Editing a minibinder against DevR/DosR

A methionine, its flexible, oily side chain projecting from a helix, marks this site on DevR/DosR, a DNA-binding transcriptional activator from Mycobacterium tuberculosis. The binder is a two-helix minibinder of 70 residues.

Target sequence: MVKVFLVDDHEVVRRGLVDLLGADPELDVVGEAGSVAEAMARVPAARPDVAVLDVRLPDGNGIELCRDLLSRMPDLRCLILTSYTSDEAMLDAILAGASGYVVKDIKGMELARAVKDVGAGRSLLDNRAAAALMAKLRGAAEKQDPLSGLTDQERTLLGLLSEGLTNKQIADRMFLAEKTVKNYVSRLLAKLGMERRTQAAVFATELKRSRPPGDGP

Starting binder: SLEAKFRAIERLLKVLQRAERRLERLERHARETGSPAAKRKARGARIGYLRLHARYSRQILRLFIEIAAQ

A model of the two together, with the target as the first chain:
């Protein structure tokens, strides 16, 4: 039996959801709240397995409530309920640690199933949403650090290229065969979108100038 | 490292996406032919996919949270 706490500011909607979930023999609605403040006061005492959180509340945001509840109750699972989907709201819910995100117009049987799945520890993360989030975070990381996509070995290689070393000298430094270094340089250039090693050397040199280093490699 | 976490998510998503495309092909074939054998194969593949998805999605979510915490 999954203990459920419902947070929604619309009395009529909340009543309907309580009745719907309470009709399921595998669910037990252990409490309800109409606001962030009320939820923060009541959820810890009720000790639910799953909190169903409306995104829009009169005194705050249900996604922020999710984050705050999970920080206090790490075993709690949160299911975010929203009137419509948006990529930004879904990403925010994932980053807050929500186990799922569903549209408020969901049919009652589908909502009860989603609550039971989340209570069993399953995630409702969509593959396309996950791929989109990864691409967004990787893009942001690359913008902040142009070298973020490079392995430690690739960063070492790029640094040696910026020092003007030949493939033979790099091979000696890295304890590799010269042919192996040649292959690694070729792959590094392709990864950076460059045709010649001098472009990579200039790029690395200019990056050092625009990002004053600490005193270390 | 941050790069390692991105690569781990990418590997997990590639596996899920391949399994999802395979499931779609099997389900489409079952609908087009109506064959009882094709329907059984598609049903078994769906059960396997749902189990795989549940396991991998949890790992992916944990990695996203770790990335965001940095």

All structures here are models, and every effect on binding is predicted from them rather than measured. Each variant edits the best design so far, and its edits carry forward only where stated.

1. Would F6->K, in the binder's first helix, compromise its hold on the target? The starting design has no reliable pose, so the contacts of F6 are unknown. Yes, the predicted hold weakens. The variant cannot be placed reliably either, so no contacts explain why.

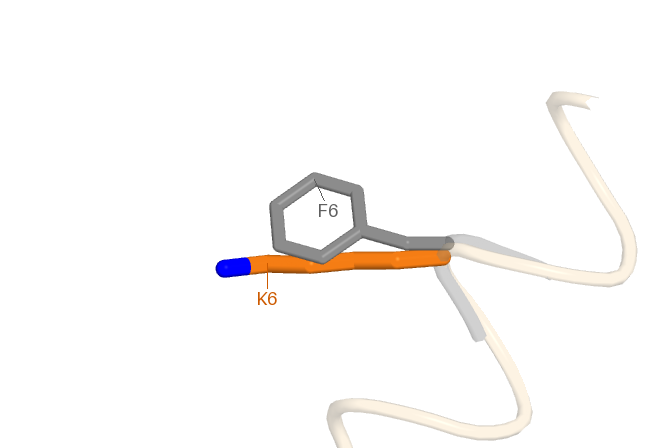
F6->K, with the old binder overlaid on the new pose, the old side chain gray and the new orange; target residues, blue in close-ups, are too distant to appear. Each close-up shows one of several predicted models, with close polar atoms joined by dashes; the description keeps to bonds found in a majority of the models.

2. Is E10->W, replacing a first-helix glutamate whose partners are unknown, an improvement? No, it is a predicted step backward. The pose stays uncertain with the large aromatic ring, leaving the cause open.

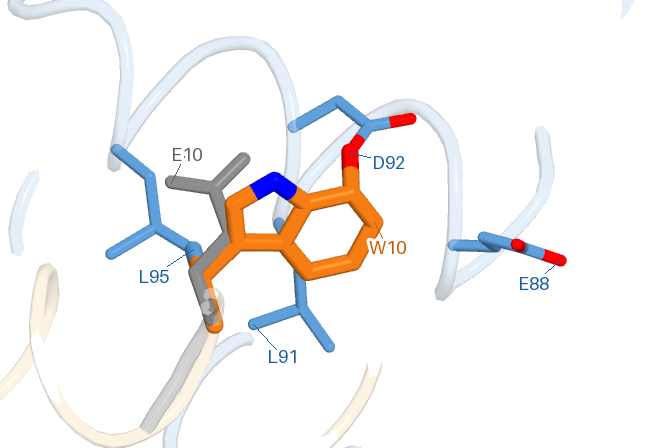
E10->W, with the old binder overlaid on the new pose, near target E88, L91, D92 and L95.

3. Does F6->Q, at that same unplaced phenylalanine, improve the fit? No, modelled binding worsens, again without a dependable pose. Both a charged and a neutral polar replacement fare worse, which suggests a preference for a hydrophobic side chain.

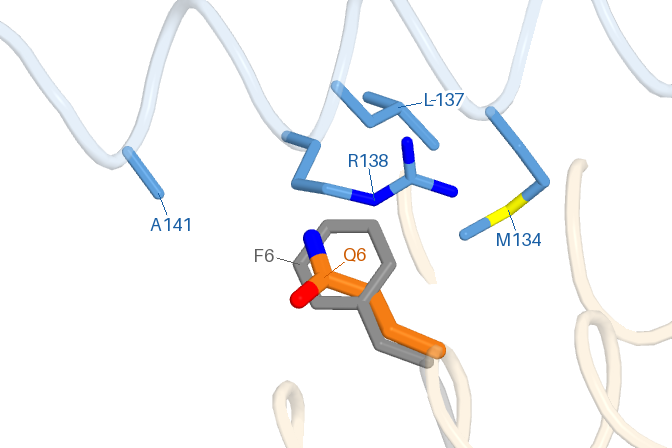
F6->Q beside target M134, L137, R138 and A141.

4. Does A54->W, at a second-helix alanine with no established contacts, gain affinity? No, predicted affinity falls. The binder's placement remains unsettled, so the effect of the added bulk cannot be traced.

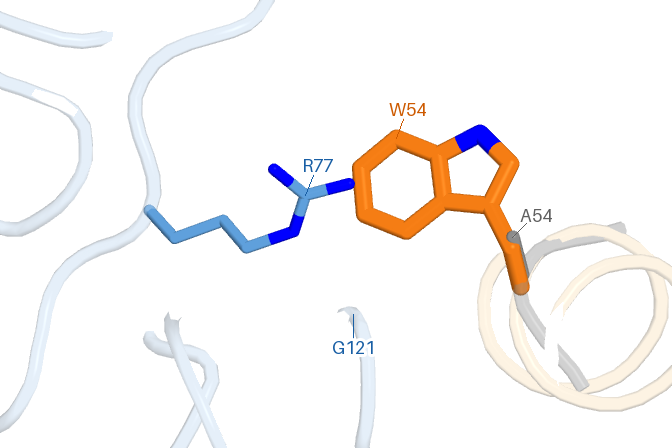
A54->W, with the old binder overlaid on the new pose, near target R77 and G121.

5. Would S57->M, at a second-helix serine whose contacts are also unknown, loosen the hold? No, the predicted hold tightens greatly, and the edit is kept. The binder now takes a credible pose, with M57 against target L125 and A130. The long nonpolar side chain probably fills a hydrophobic patch that serine cannot.

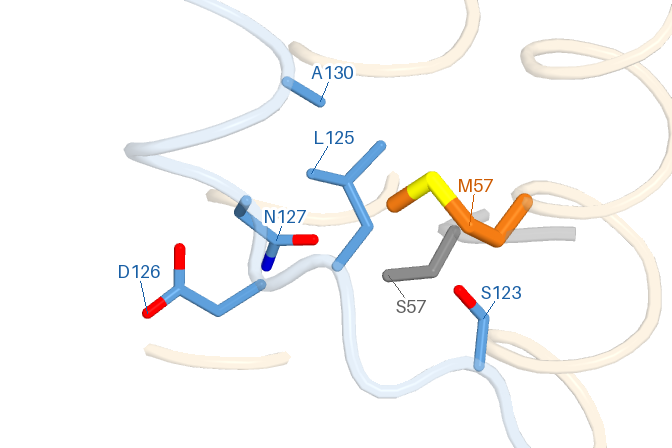
S57->M among target S123, L125, D126, N127 and A130.

6. Is A69->R, near the end of the second helix where alanine has no lasting target contact, better than the best design so far? No, it is predicted to be on par. Arginine finds no partner either. Binder L13, I65 and A68 gain contacts with target M134, I94 and L91, respectively, to no evident benefit.

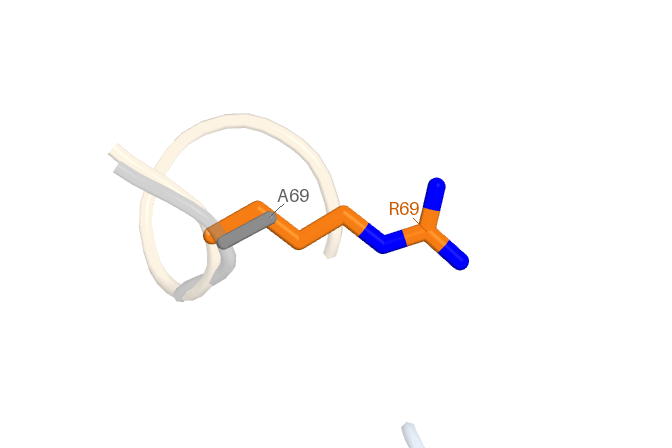
A69->R, with no target residue close enough to show.

7. Does L13->M improve complementarity where the first-helix leucine rests on target A130 and A131? No, computed binding worsens. Methionine meets the same alanines, while target K191 pairs with binder E3 but also lies near the like-charged binder R7. Leucine's compact branched shape may fit better, though the contacts do not settle this.

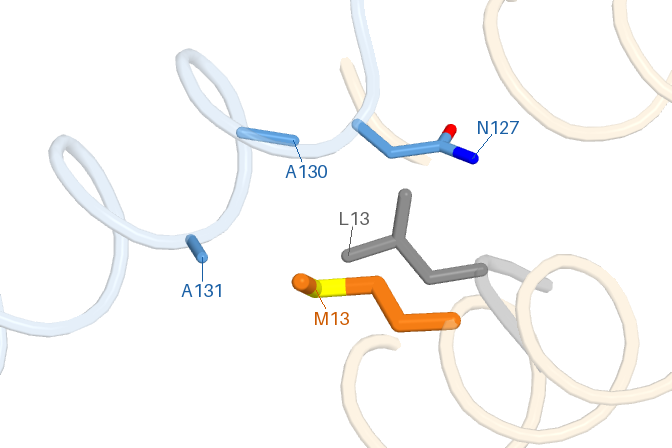
L13->M beside target N127, A130 and A131.

8. Does I65->R, replacing a second-helix isoleucine that leans on target L95, raise affinity? Yes, predicted affinity rises slightly, and R65 carries forward. It only grazes target I94 and G97, while binder E3 gains contact with target G149 and L150. The benefit may come from a small shift of the whole binder.

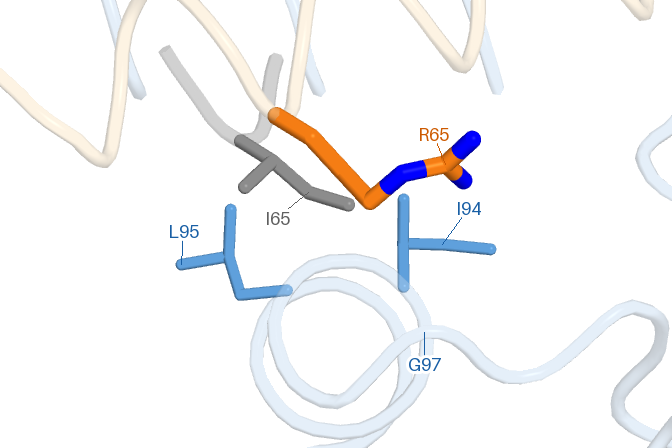
I65->R near target I94, L95 and G97.

9. Would H53->Q weaken the hold, given that this second-helix histidine hydrogen-bonds to target N127 and the L125 backbone? Yes, the hold is expected to weaken. Glutamine bonds to the target backbone at S123 and L125 but misses N127, and binder M57 slips off L125. Either loss could account for the result.

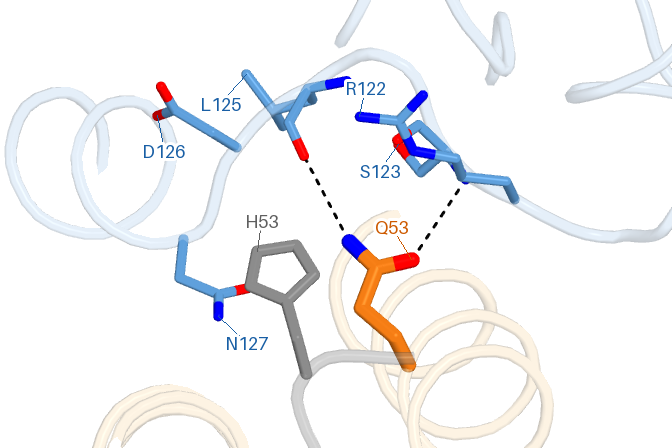
H53->Q among target R122, S123, L125, D126 and N127.

10. Is R22->K, at a first-helix arginine with no regular target partner, an improvement? No, predicted binding is about level. Lysine keeps the charge and likewise stays free. Binder R7 gains a salt bridge to target D152, while binder H53 loses its bond to the target L125 backbone; these and other shifts may offset one another.

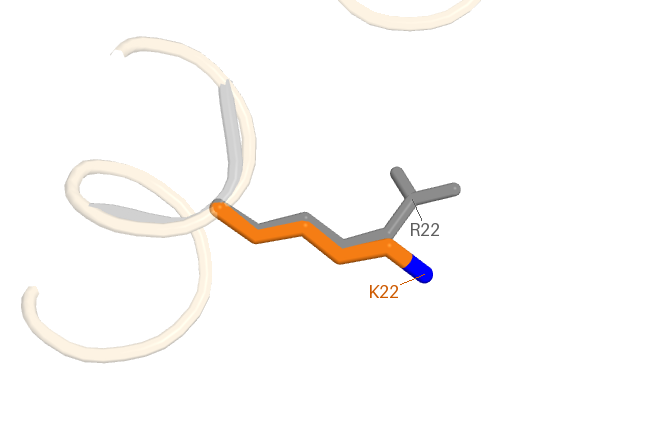
R22->K, with the old binder overlaid on the new pose and no target residue nearby.

11. Do E3->H, I9->M and Y49->Q together improve the fit? On the first helix, E3 forms a salt bridge with target R138 and touches G149 and L150, while I9 lies against target M134. On the second, Y49 hydrogen-bonds to target N127. No, modelled binding is far worse, and no reliable pose remains. Disrupted polar pairings are a plausible cause, but no single edit can be blamed.

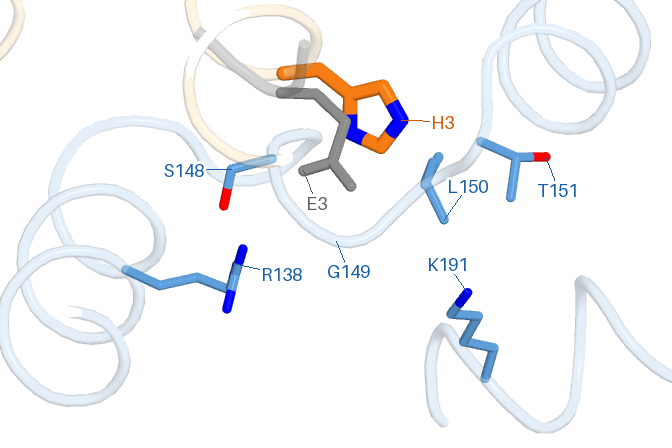
E3->H near target R138, G149, L150 and K191.

12. Does L13->F, at the leucine seated on target A130 and A131, gain affinity? No, predicted affinity drops sharply, and the pose becomes uncertain. Small alanines let helices approach closely, so the space may suit leucine, accept methionine less well and leave no room for a rigid ring.

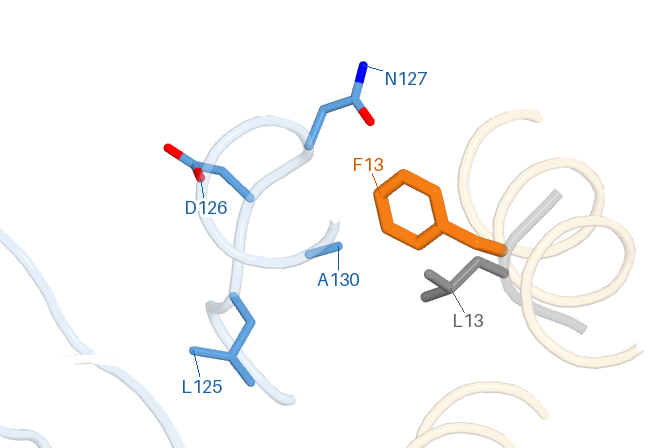
L13->F, with the old binder overlaid on the new pose, near target L125, D126, N127 and A130.

13. Would A54->S, where alanine just brushes target R122, compromise the hold? Unlikely; the predicted hold stays about the same. Serine hydrogen-bonds to the target G121 backbone, while binder E3 leaves target G149 and L150. The new bond may do little more than replace one with water.

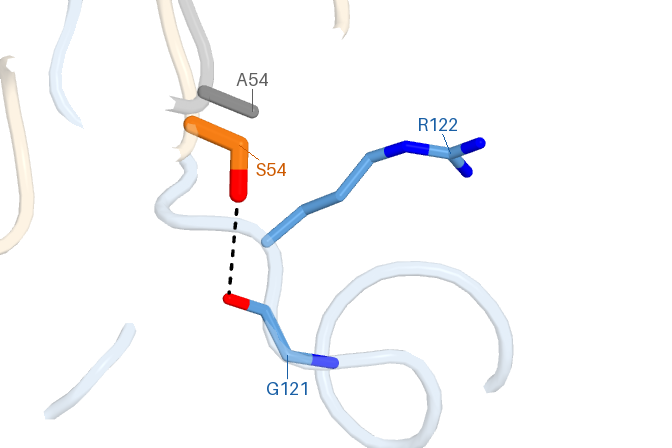
A54->S beside target G121 and R122.

14. Is M57->S, removing the methionine that covers target S123, L125 and A130, an improvement? No, the reversal is a predicted setback. Serine only skims S123 and L125, binder F6 loses target M134, and binder R46 approaches the like-charged target R113. This supports the idea that position 57 needs nonpolar reach.

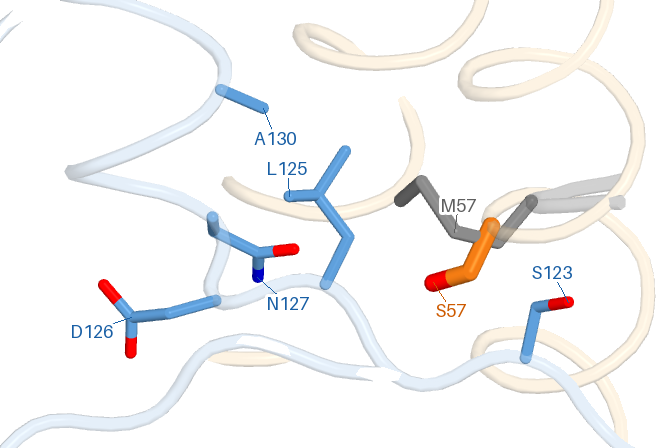
M57->S among target S123, L125, D126, N127 and A130.

15. Does H53->K improve complementarity where histidine bonds to target N127 and the L125 backbone? No, computed binding worsens. Lysine lies against target D126 but makes neither hydrogen bond. A flexible amine apparently cannot replace a ring that holds its nitrogens in a fixed geometry.

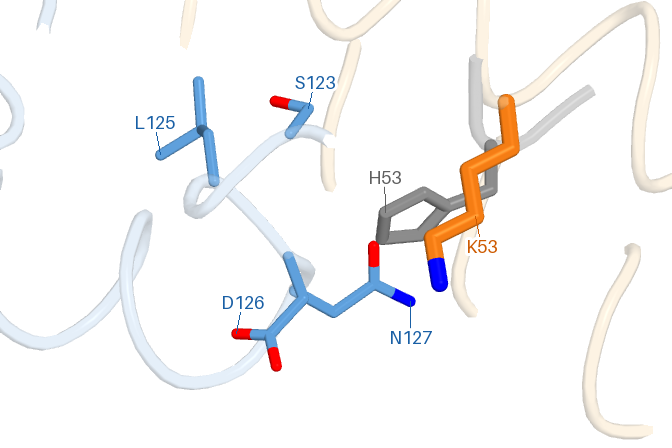
H53->K beside target S123, L125, D126 and N127.

16. Do the first-helix edits R7->N, E10->Y and Q17->T raise affinity? R7 lightly touches target R138 and T151, E10 rests on target M134, and Q17 grazes target N127 and A131. No, predicted affinity falls. Y10 keeps M134, while N7 and T17 retain only faint contact with R138 and N127, respectively. Binder E3 loses target G149 and L150, and binder L61 loses target I94. The thinner interface may be responsible, but the edits cannot be separated.

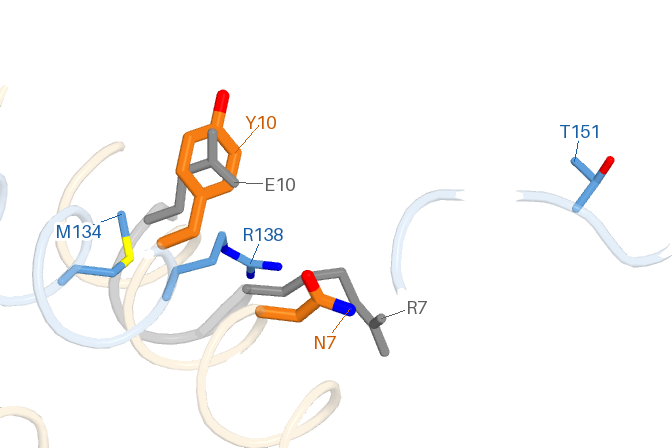
E10->Y and R7->N near target M134, R138 and T151.

17. Would H53->T, again replacing the histidine bonded to target L125 and N127, loosen the hold? Yes, the predicted loss is large, and the binder has no trustworthy placement. Threonine is probably too short to span these partners, whereas the longer glutamine and lysine at least preserve a pose.

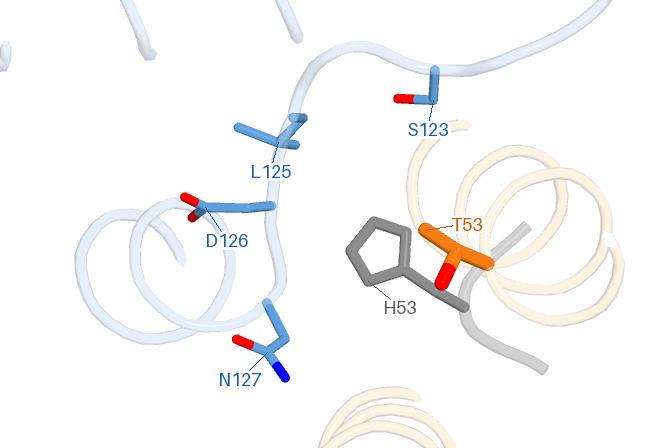
H53->T beside target S123, L125, D126 and N127.

18. Is the variant with A4->E, L50->E and A69->R an improvement? Neither A4 on the first helix nor L50 and A69 on the second keeps contact with the target. Yes, it is a slight predicted improvement, and all three edits are kept. The new residues also lack steady partners, and binder E3 loses target L150, so contacts do not explain the gain. Charged side chains may simply suit these exposed positions.

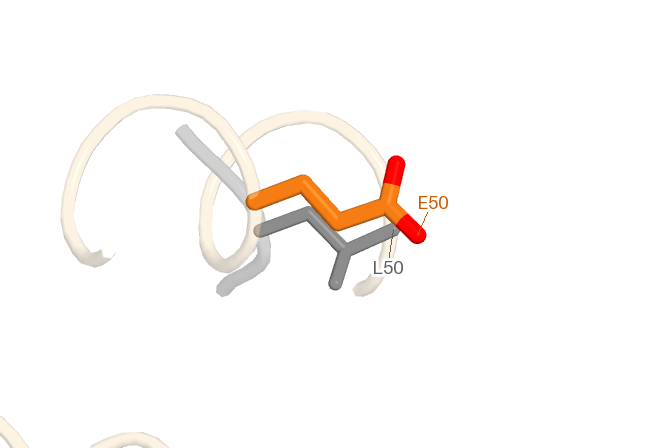
L50->E, with no target residue close enough to show.

19. Do F6->K, A37->E and K41->I improve the fit? F6 nestles among target M134, L137, R138 and A141, while second-helix A37 and K41 have no lasting target contact. No, modelled binding worsens. K6 keeps M134 and R138 but loses L137 and A141, and puts a positive charge beside R138. E37 and I41 stay free, and new salt bridges from binder E10 and E50 to target R138 and R113 do not compensate. F6->K is the likeliest cause, since it also fares worse alone in the starting design, but this variant does not isolate it.

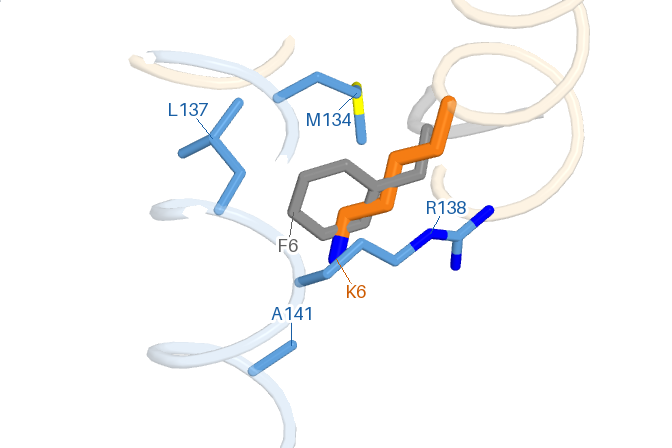
F6->K beside target M134, L137, R138 and A141.

The best design overall is variant 18, carrying A4->E, L50->E, S57->M, I65->R and A69->R. It is predicted to bind far better than the start, with moderate confidence in its modelled interface.

Final binder: SLEEKFRAIERLLKVLQRAERRLERLERHARETGSPAAKRKARGARIGYERLHARYMRQILRLFREIARQ

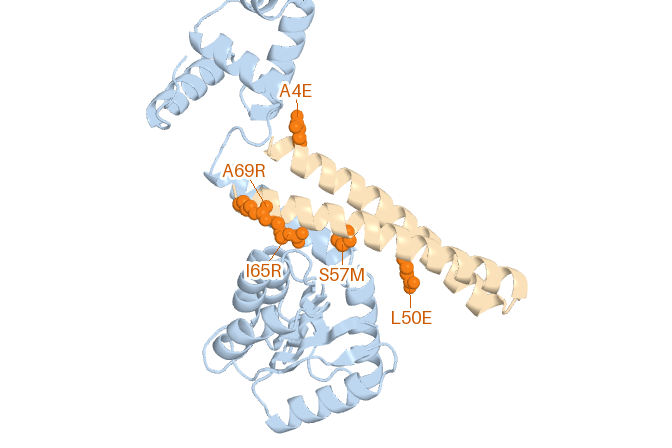
The final complex, with the target pale blue, the binder pale orange and side chains that differ from the start as orange spheres.

The predictions favor a hydrophobic face laid along the target helix around M134 and the preceding loop. Binder position 57 wants a long nonpolar side chain such as methionine to reach target L125 and A130, the largest gain seen. Position 13 prefers leucine against target A130 and A131, and position 6 prefers phenylalanine against target M134 and L137. Binder I9 and F64 also meet M134, though neither is tested alone.

Beside that face, the predictions favor histidine at binder position 53, bonding to target N127 and the L125 backbone. Binder E20 and Y49 also bond to N127, and binder E3 pairs with target R138, although their separate contributions are unknown. Charged residues at the rim or away from the interface bring slight gains at most. The predictions argue against polar side chains at binder position 6, methionine or phenylalanine at 13, serine at 57, and glutamine, lysine or threonine at 53.